Mutating a minibinder against a NUDIX hydrolase

The target was a NUDIX hydrolase, or possibly one domain of it, from a Candidatus Parcubacteria bacterium. Its site comprised a largely hydrophobic helical surface near the C-terminus, the adjoining loops and a neighboring strand.

Target sequence: MGIVRKKLIKKCKGNVFLFEVFEEKIGKSKIKRDVVKSPKAIGILPLLDKNKIVLIRQFRFAINKEIWEIPAGMLRKGEKPEVGAKRELKEETGYEAKELKKIGEFYLSPGYSTEYMYLFLARGLKKGEQSLEKGEKIKEVKIFSKKEVLKMIKSRKIVDAKTILALFFSGLT

Starting binder sequence: SKLTAEELQQEAAQVALEAIAAYRRAARSGNSNNEEIRQFFQRIERIKQQNPELGLRLLRFLMLVMDDDDDDDDRRH

In silico complex, binder last:
Amino acid sequence: MGIVRKKLIKKCKGNVFLFEVFEEKIGKSKIKRDVVKSPKAIGILPLLDKNKIVLIRQFRFAINKEIWEIPAGMLRKGEKPEVGAKRELKEETGYEAKELKKIGEFYLSPGYSTEYMYLFLARGLKKGEQSLEKGEKIKEVKIFSKKEVLKMIKSRKIVDAKTILALFFSGLT
Amino acid sequence: SKLTAEELQQEAAQVALEAIAAYRRAARSGNSNNEEIRQFFQRIERIKQQNPELGLRLLRFLMLVMDDDDDDDDRRH
């Protein structure tokens, strides 16, 4: 029966994330725990219709690769998830959604990160004005059929976890 | 004990990703792990017991992304 017995022993503040190392006491033993503190995140599966999904191709610095993924971003402090989802969708793709439905929420990598994601399905899309900043990160915005997305998952052309989960939680299959 | 809705979604997400990763490893090596497969089915069954729609959706999704027979229908020799 224990009070949480952990001691912060290292702290490194990055540009977006905070890296911490704790010493956790379990009985008489001590172990070290790495923690990445992250803002909450949002992801959006954009549907033009039942069979047409909008994905983005983005260069991911950490893995030095371009990958196909759903639009996603970090929630701003005090921002409601639905508001953040509409904002990120428009910024990254130029699409505005009439409807958003929350389809899931979960930790992305709880073994070391506090990052918690809200997933939305977006419908009633119309093309609006694109954000200037997305052009610097986003290489391509493209429409795929549902069948194409499933094949891309099978063949490892889609490796992004949140994108796989969005298709799962959407019930489109 | 009974999971909250958020905890159940977390478990479903973890099963989905872990099962796909295990399938991909088995496809590369040519070897499957029967105990790991049984554990995935047990986890799916526990999800189904608490939320039948979520559990069935998970099972259906995994069948679609891991089914090799769809690829055979499109191939020519």

The 77-residue binder met this site mainly through helices 1 and 3. Below, residues numbered above 100 belong to the target and the rest to the binder. Each candidate was made from, and compared with, the best design so far, called the parent sequence. All structures and binding effects were model predictions, and experiments might show something different.

The first candidate carried A13F and A16E in helix 1. Ala13 sat against the target's Phe106, Leu165 and Phe169, while Ala16 grazed Leu165 and Phe168. The pair greatly worsened predicted binding, and the binder could not be placed reliably. Phenylalanine may have overfilled a tight space, and glutamate would have put a charge beside nonpolar side chains.

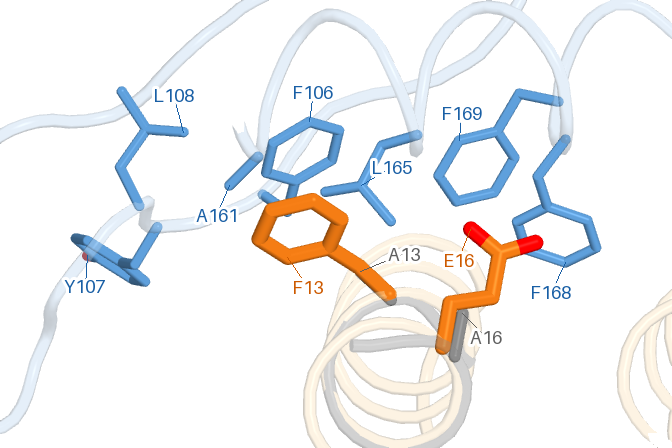
A13F and A16E laid onto the parent's pose near Phe106, Leu165 and Phe168, with old side chains gray, new ones orange and target residues blue. The close-ups each come from a single predicted structure, whose polar contacts are dashed; some don't hold up in repeat predictions, and the text doesn't count them.

L17M and R24P also changed helix 1. Leu17 touched the target's Ala161, Ile164 and Leu165, and Arg24 lay against Arg156 while hydrogen bonding to the backbone of Ile153 and Ile158. The mutations produced looser modelled binding than the parent sequence. Met17 kept the same partners, but Pro24 had no lasting contact. Proline was the likelier cause, since it removed those hydrogen bonds and tends to disrupt helices.

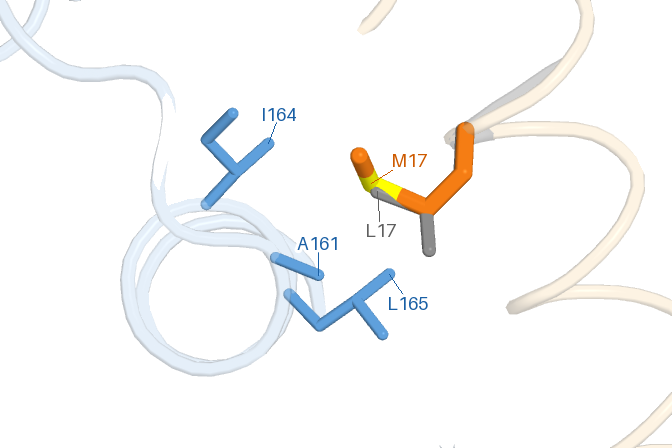
L17M beside the target's Ala161, Ile164 and Leu165.

I20M and R28K replaced an isoleucine that brushed the target's Ile164 and an arginine near the like-charged Arg156. The predicted interface became neither stronger nor weaker, so the parent sequence stayed. Met20 packed against Ile164, Lys28 made no steady contact, and Arg24 lost its backbone hydrogen bond to Arg156. Small gains and losses may have cancelled.

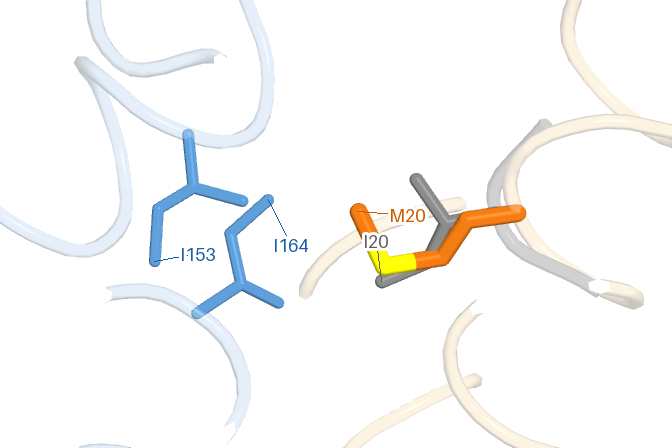
I20M near the target's Ile153 and Ile164.

The next candidate combined F61D and D70Q. Phe61, in helix 3, lay among the target's Ile164, Leu167, Phe168 and Thr173, whereas Asp70, in helix 4, just reached Lys154. This binder was predicted to underperform the parent sequence by a wide margin, and no dependable complex emerged. Exchanging an aromatic ring for a carboxylate on a hydrophobic patch probably did most of the damage.

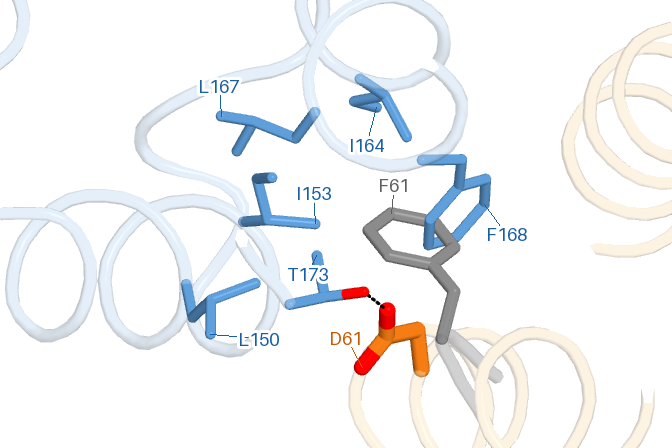
F61D with the target's Ile164, Leu167, Phe168 and Thr173.

Q9H and A13Y returned to helix 1. Gln9 touched the target's Gly104 and Phe169 and hydrogen bonded to the backbone of Glu105, a turn away from Ala13 and its hydrophobic neighbors. The pair seemed strongly unfavorable to computed binding and left the binder's position uncertain. Crowding at position 13 was again plausible, although histidine might also have disturbed the bond to the strand.

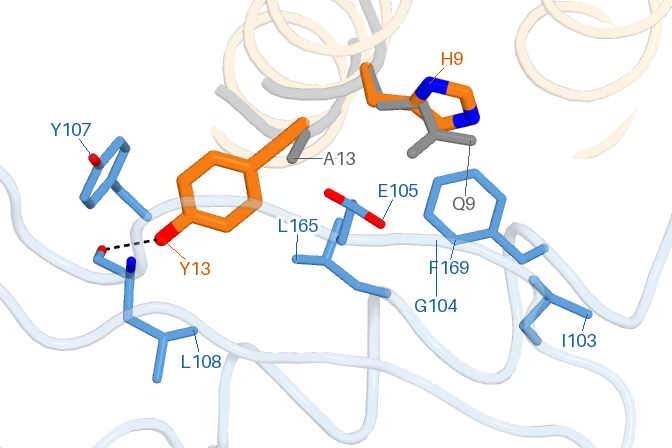
A13Y and Q9H near the target's Gly104, Glu105, Leu165 and Phe169.

E6Q and Q10E moved a negative charge along helix 1. Glu6 had rested against the target's like-charged Glu105, and Gln10 had touched Phe106 and Tyr107, hydrogen bonding to the latter's backbone. Against the parent sequence, the candidate lost on predicted binding. Gln6 bonded to the backbone of Glu105 and Asp68 gained a salt bridge with Lys154, but Glu10 only skimmed Phe106. The loss of Gln10's hold on the strand apparently outweighed these gains.

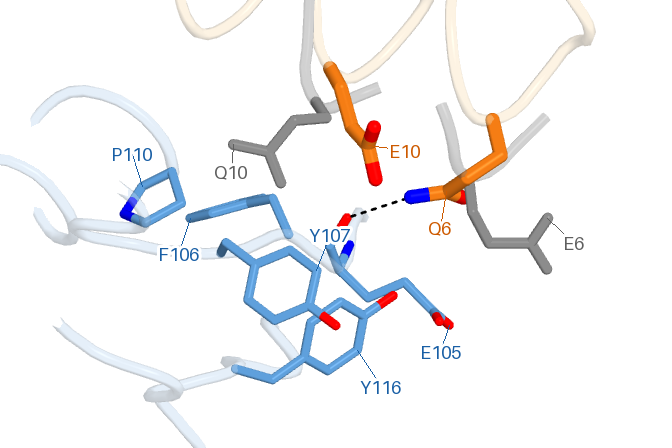
Q10E and E6Q along the target's Glu105, Phe106 and Tyr107.

A27K and L54F changed an alanine in helix 1 with no steady target contact and a leucine in helix 3 that touched the target's Phe169. The pair improved predicted binding, and this candidate became the parent sequence. Phe54 reached both Phe168 and Phe169, while Lys27 found no partner and Arg57 lost its hydrogen bond to the backbone of Phe169. Broader aromatic packing was the likely benefit, though neither mutation was tried alone.

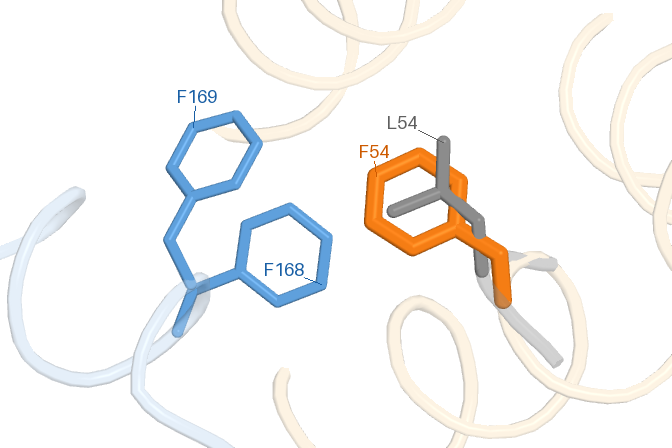
L54F beside the target's Phe168 and Phe169.

R28A, N33D and D73E followed. Arg28 lay near the target's Arg156, while Asn33 in a loop and Asp73 in helix 4 had no regular partners. The mutations produced about equivalent modelled binding and were not kept. Ala28 and Asp33 made no steady contact, and Glu73 only grazed Lys147, suggesting that these positions were peripheral and that repulsion from Arg156 cost little.

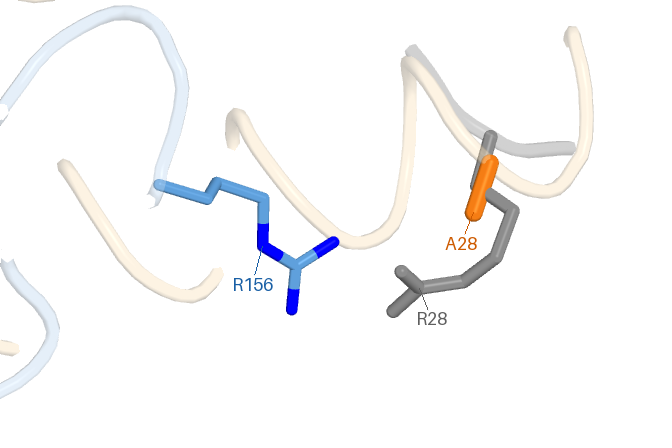
R28A near the target's Arg156.

Q9K and L17Y replaced the glutamine bonded to the target's Glu105 backbone and the leucine resting on Ala161 and Leu165. The predicted interface became much weaker, with no trustworthy placement of the binder. Position 17 had kept its contacts with flexible methionine but may have lacked room for a rigid ring. Lysine could also have cost the hydrogen bond at position 9.

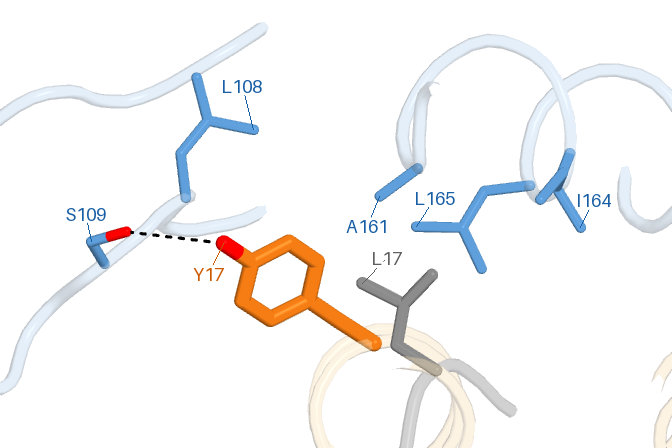
L17Y with the target's Ala161, Ile164 and Leu165.

A13E, L17Y and F61W all altered residues on the hydrophobic face, where Ala13 and Leu17 shared the target's Leu165 and Phe61 covered Ile164, Leu167, Phe168 and Thr173. The binder fell far below the parent sequence in the prediction, and its contacts could not be assigned. Burial of a charge at position 13 or excess bulk at any of these positions could have been responsible.

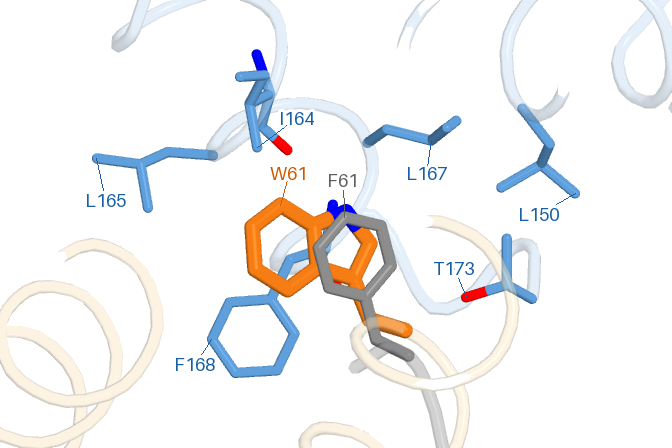
F61W laid onto the parent's pose near the target's Ile164, Leu167 and Phe168.

A13Q and L64F changed the alanine facing the target's Phe106, Leu165 and Phe169 and a helix 3 leucine touching Thr173. The combination appeared highly unfavorable to predicted binding, and no convincing arrangement was found. Glutamine is uncharged and flexible, so the result suggested that size itself mattered at position 13.

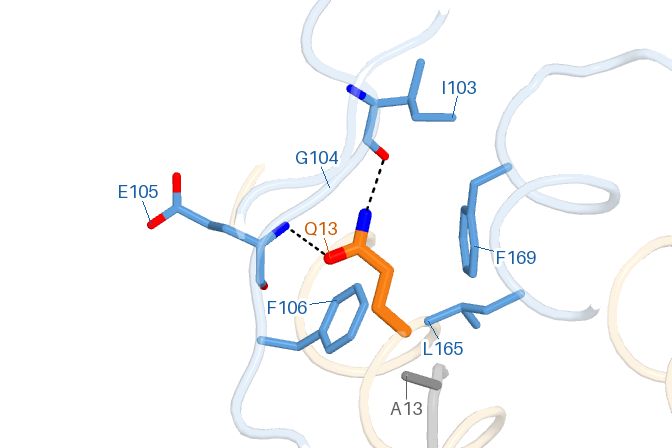
A13Q with the target's Phe106, Leu165 and Phe169.

Another candidate carried I20F, R24W and L64E. Ile20 brushed the target's Ile164, Arg24 lay against Arg156 and bonded to the backbone of Ile153, and Leu64 touched Thr173. Against the parent sequence, it lost on computed binding. Phe20 packed against Ile153 and Ile164, Trp24 against Ser155 and Arg156, and Glu64 against Leu150. The missing bond to Ile153, or a charge beside Leu150, may have outweighed the new packing.

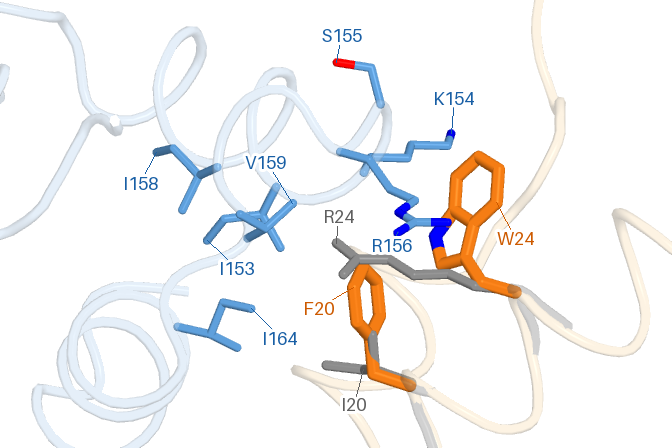
R24W and I20F near the target's Ile153, Ser155, Arg156 and Ile164.

A13S, F54I and R57D surrounded the target's adjacent phenylalanines. Ala13 touched Phe169, Phe54 touched both rings, and Arg57 lay along Phe168 and Gly171. The mutations sharply worsened predicted binding and left no reliable bound structure. Even a small hydroxyl may have been unwelcome at position 13, but losing the ring at 54 or placing aspartate beside Phe168 could equally explain the result.

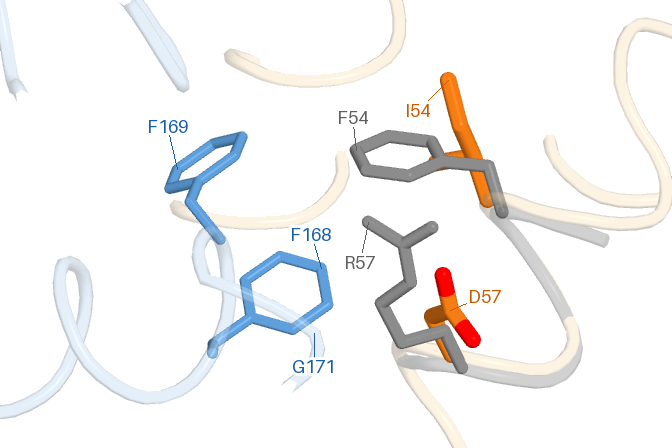
R57D and F54I laid onto the parent's pose by the target's Phe168, Phe169 and Gly171.

F54W, R57K and L64F changed helix 3, where Phe54 and Arg57 shared the target's Phe168 and Leu64 met Thr173. They produced looser predicted binding than the parent sequence. Trp54 touched only Phe169, Lys57 bonded to that residue's backbone, and Phe64 added contacts with Leu150 and Lys154. Ala16 and Ile20 gained packing, but Phe61 lost Ile164 and Leu167, suggesting that central contacts had been traded for less valuable ones.

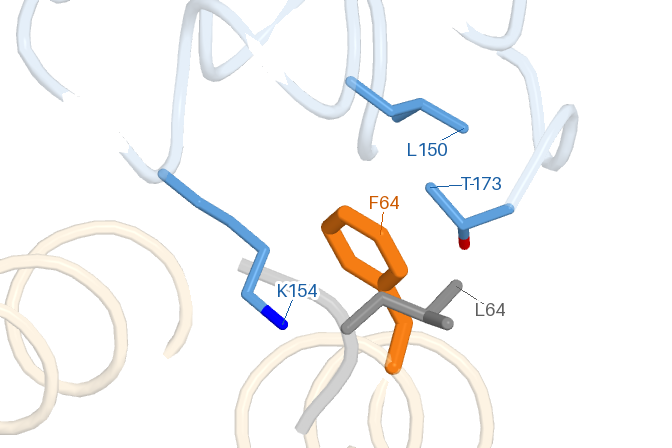
L64F beside the target's Leu150, Lys154 and Thr173.

F54Y and R57Q added a hydroxyl to the ring on the target's Phe168 and Phe169 and shortened the side chain along Phe168 and Gly171. The modelled interface became weaker. Tyr54 kept both aromatic partners, and Gln57 packed against Phe168 and bonded to its backbone but left Gly171. These contacts did not clearly explain the decline, although the hydroxyl may have been costly to bury.

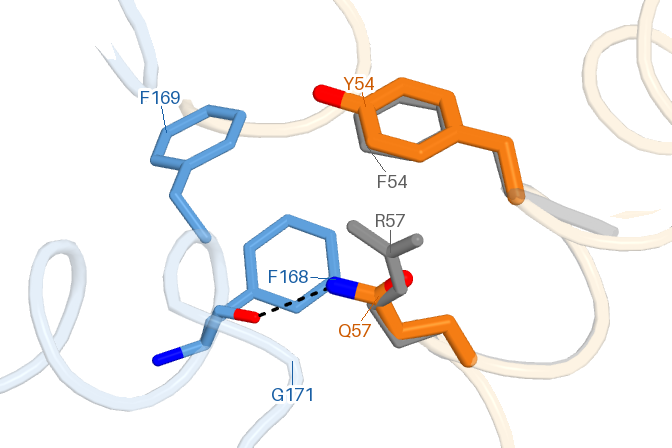
R57Q and F54Y near the target's Phe168, Phe169 and Gly171.

R57L, L64M and V65L came next. Arg57 touched the target's Phe168 and Gly171, Leu64 touched Thr173, and Val65 touched Ile153. The binder was predicted to underperform the parent sequence. Leu57 kept only Phe168, Met64 added Leu150 and Lys154, and Leu65 merely grazed Lys154. Despite some new packing by helix 1, Phe54 lost Phe168 and Phe61 lost Leu167, so extra bulk at 64 and 65 may have shifted helix 3.

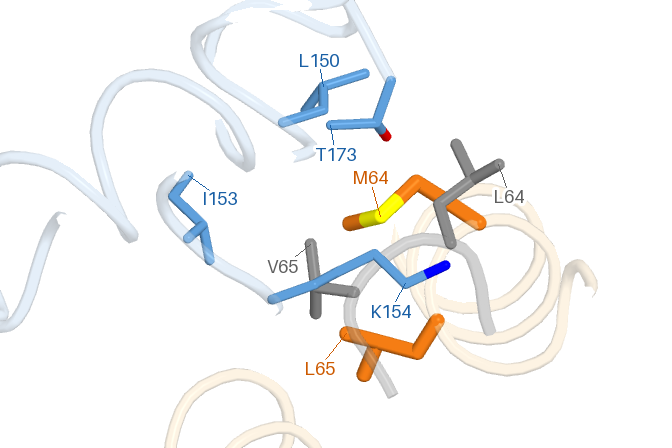
L64M and V65L near the target's Leu150, Ile153, Lys154 and Thr173.

A16V, R24W and R57Q involved both interface helices. Ala16 just reached the target's Leu165, Arg24 bonded to Ile153 beside the like-charged Arg156, and Arg57 lay along Phe168 and Gly171. The combination appeared favorable to predicted binding and was kept. Val16 packed against Leu165 and Phe168. Trp24 touched Ile153, Arg156 and Val159 and hydrogen bonded to the backbone of Ile153 and Lys154. Gln57 retained arginine's partners and bonded to the backbone of Phe168, while Ile20 gained Ile153 and Tyr23 gained Lys154. Valine plausibly filled a gap, and tryptophan may have added packing without charge repulsion. R24W and R57Q had each appeared in a losing candidate, however, and no single mutation could be given the credit.

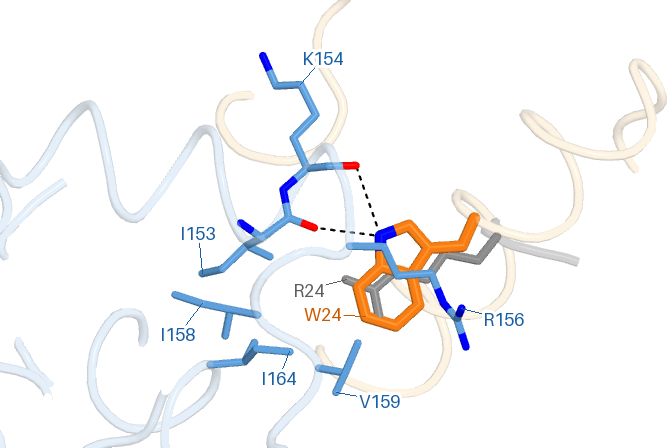
R24W among the target's Ile153, Lys154, Arg156 and Val159.

The best design overall thus carried A16V, R24W, A27K, L54F and R57Q. It was predicted to bind better than the starting design, with a confidently modelled interface.

Final binder sequence: SKLTAEELQQEAAQVVLEAIAAYWRAKRSGNSNNEEIRQFFQRIERIKQQNPEFGLQLLRFLMLVMDDDDDDDDRRH

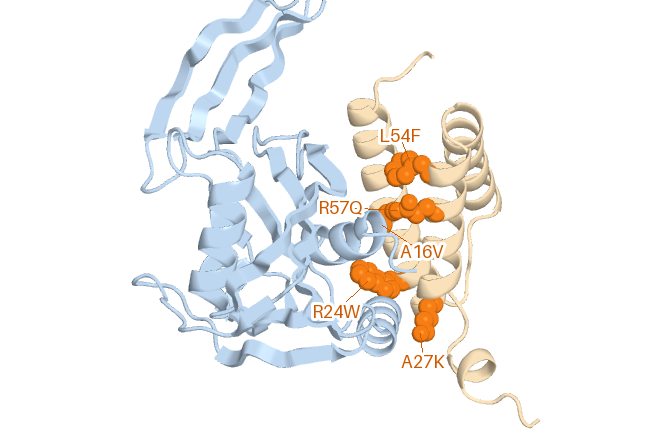
The final complex, with the target pale blue, the binder pale orange and side chains that differ from the start as orange spheres.

Taken together, the predictions favored a closely fitted hydrophobic surface over the target's Ile164, Leu165, Phe168 and Phe169. On the binder, this meant alanine at 13, modest aliphatic side chains at 16 and 17, and phenylalanine at 54 and 61, supported by Ala12 and Leu58. Around that center they favored hydrogen bonds to the target's backbone, from glutamines at 9, 10 and 57 and from a tryptophan at 24 that also packed against Ile153 and Arg156.

Because mutations always came in groups, the cautions remained inferences. The predictions disfavored every candidate that replaced Ala13, Leu17, Phe61 or Leu64, as well as those with proline at 24, substitutes for Gln9 or Gln10, or acidic residues facing the hydrophobic patch. Changes at 28, 33 and 73 made little difference, and new contacts at the rim did not appear to repay the loss of packing by Phe54 and Phe61.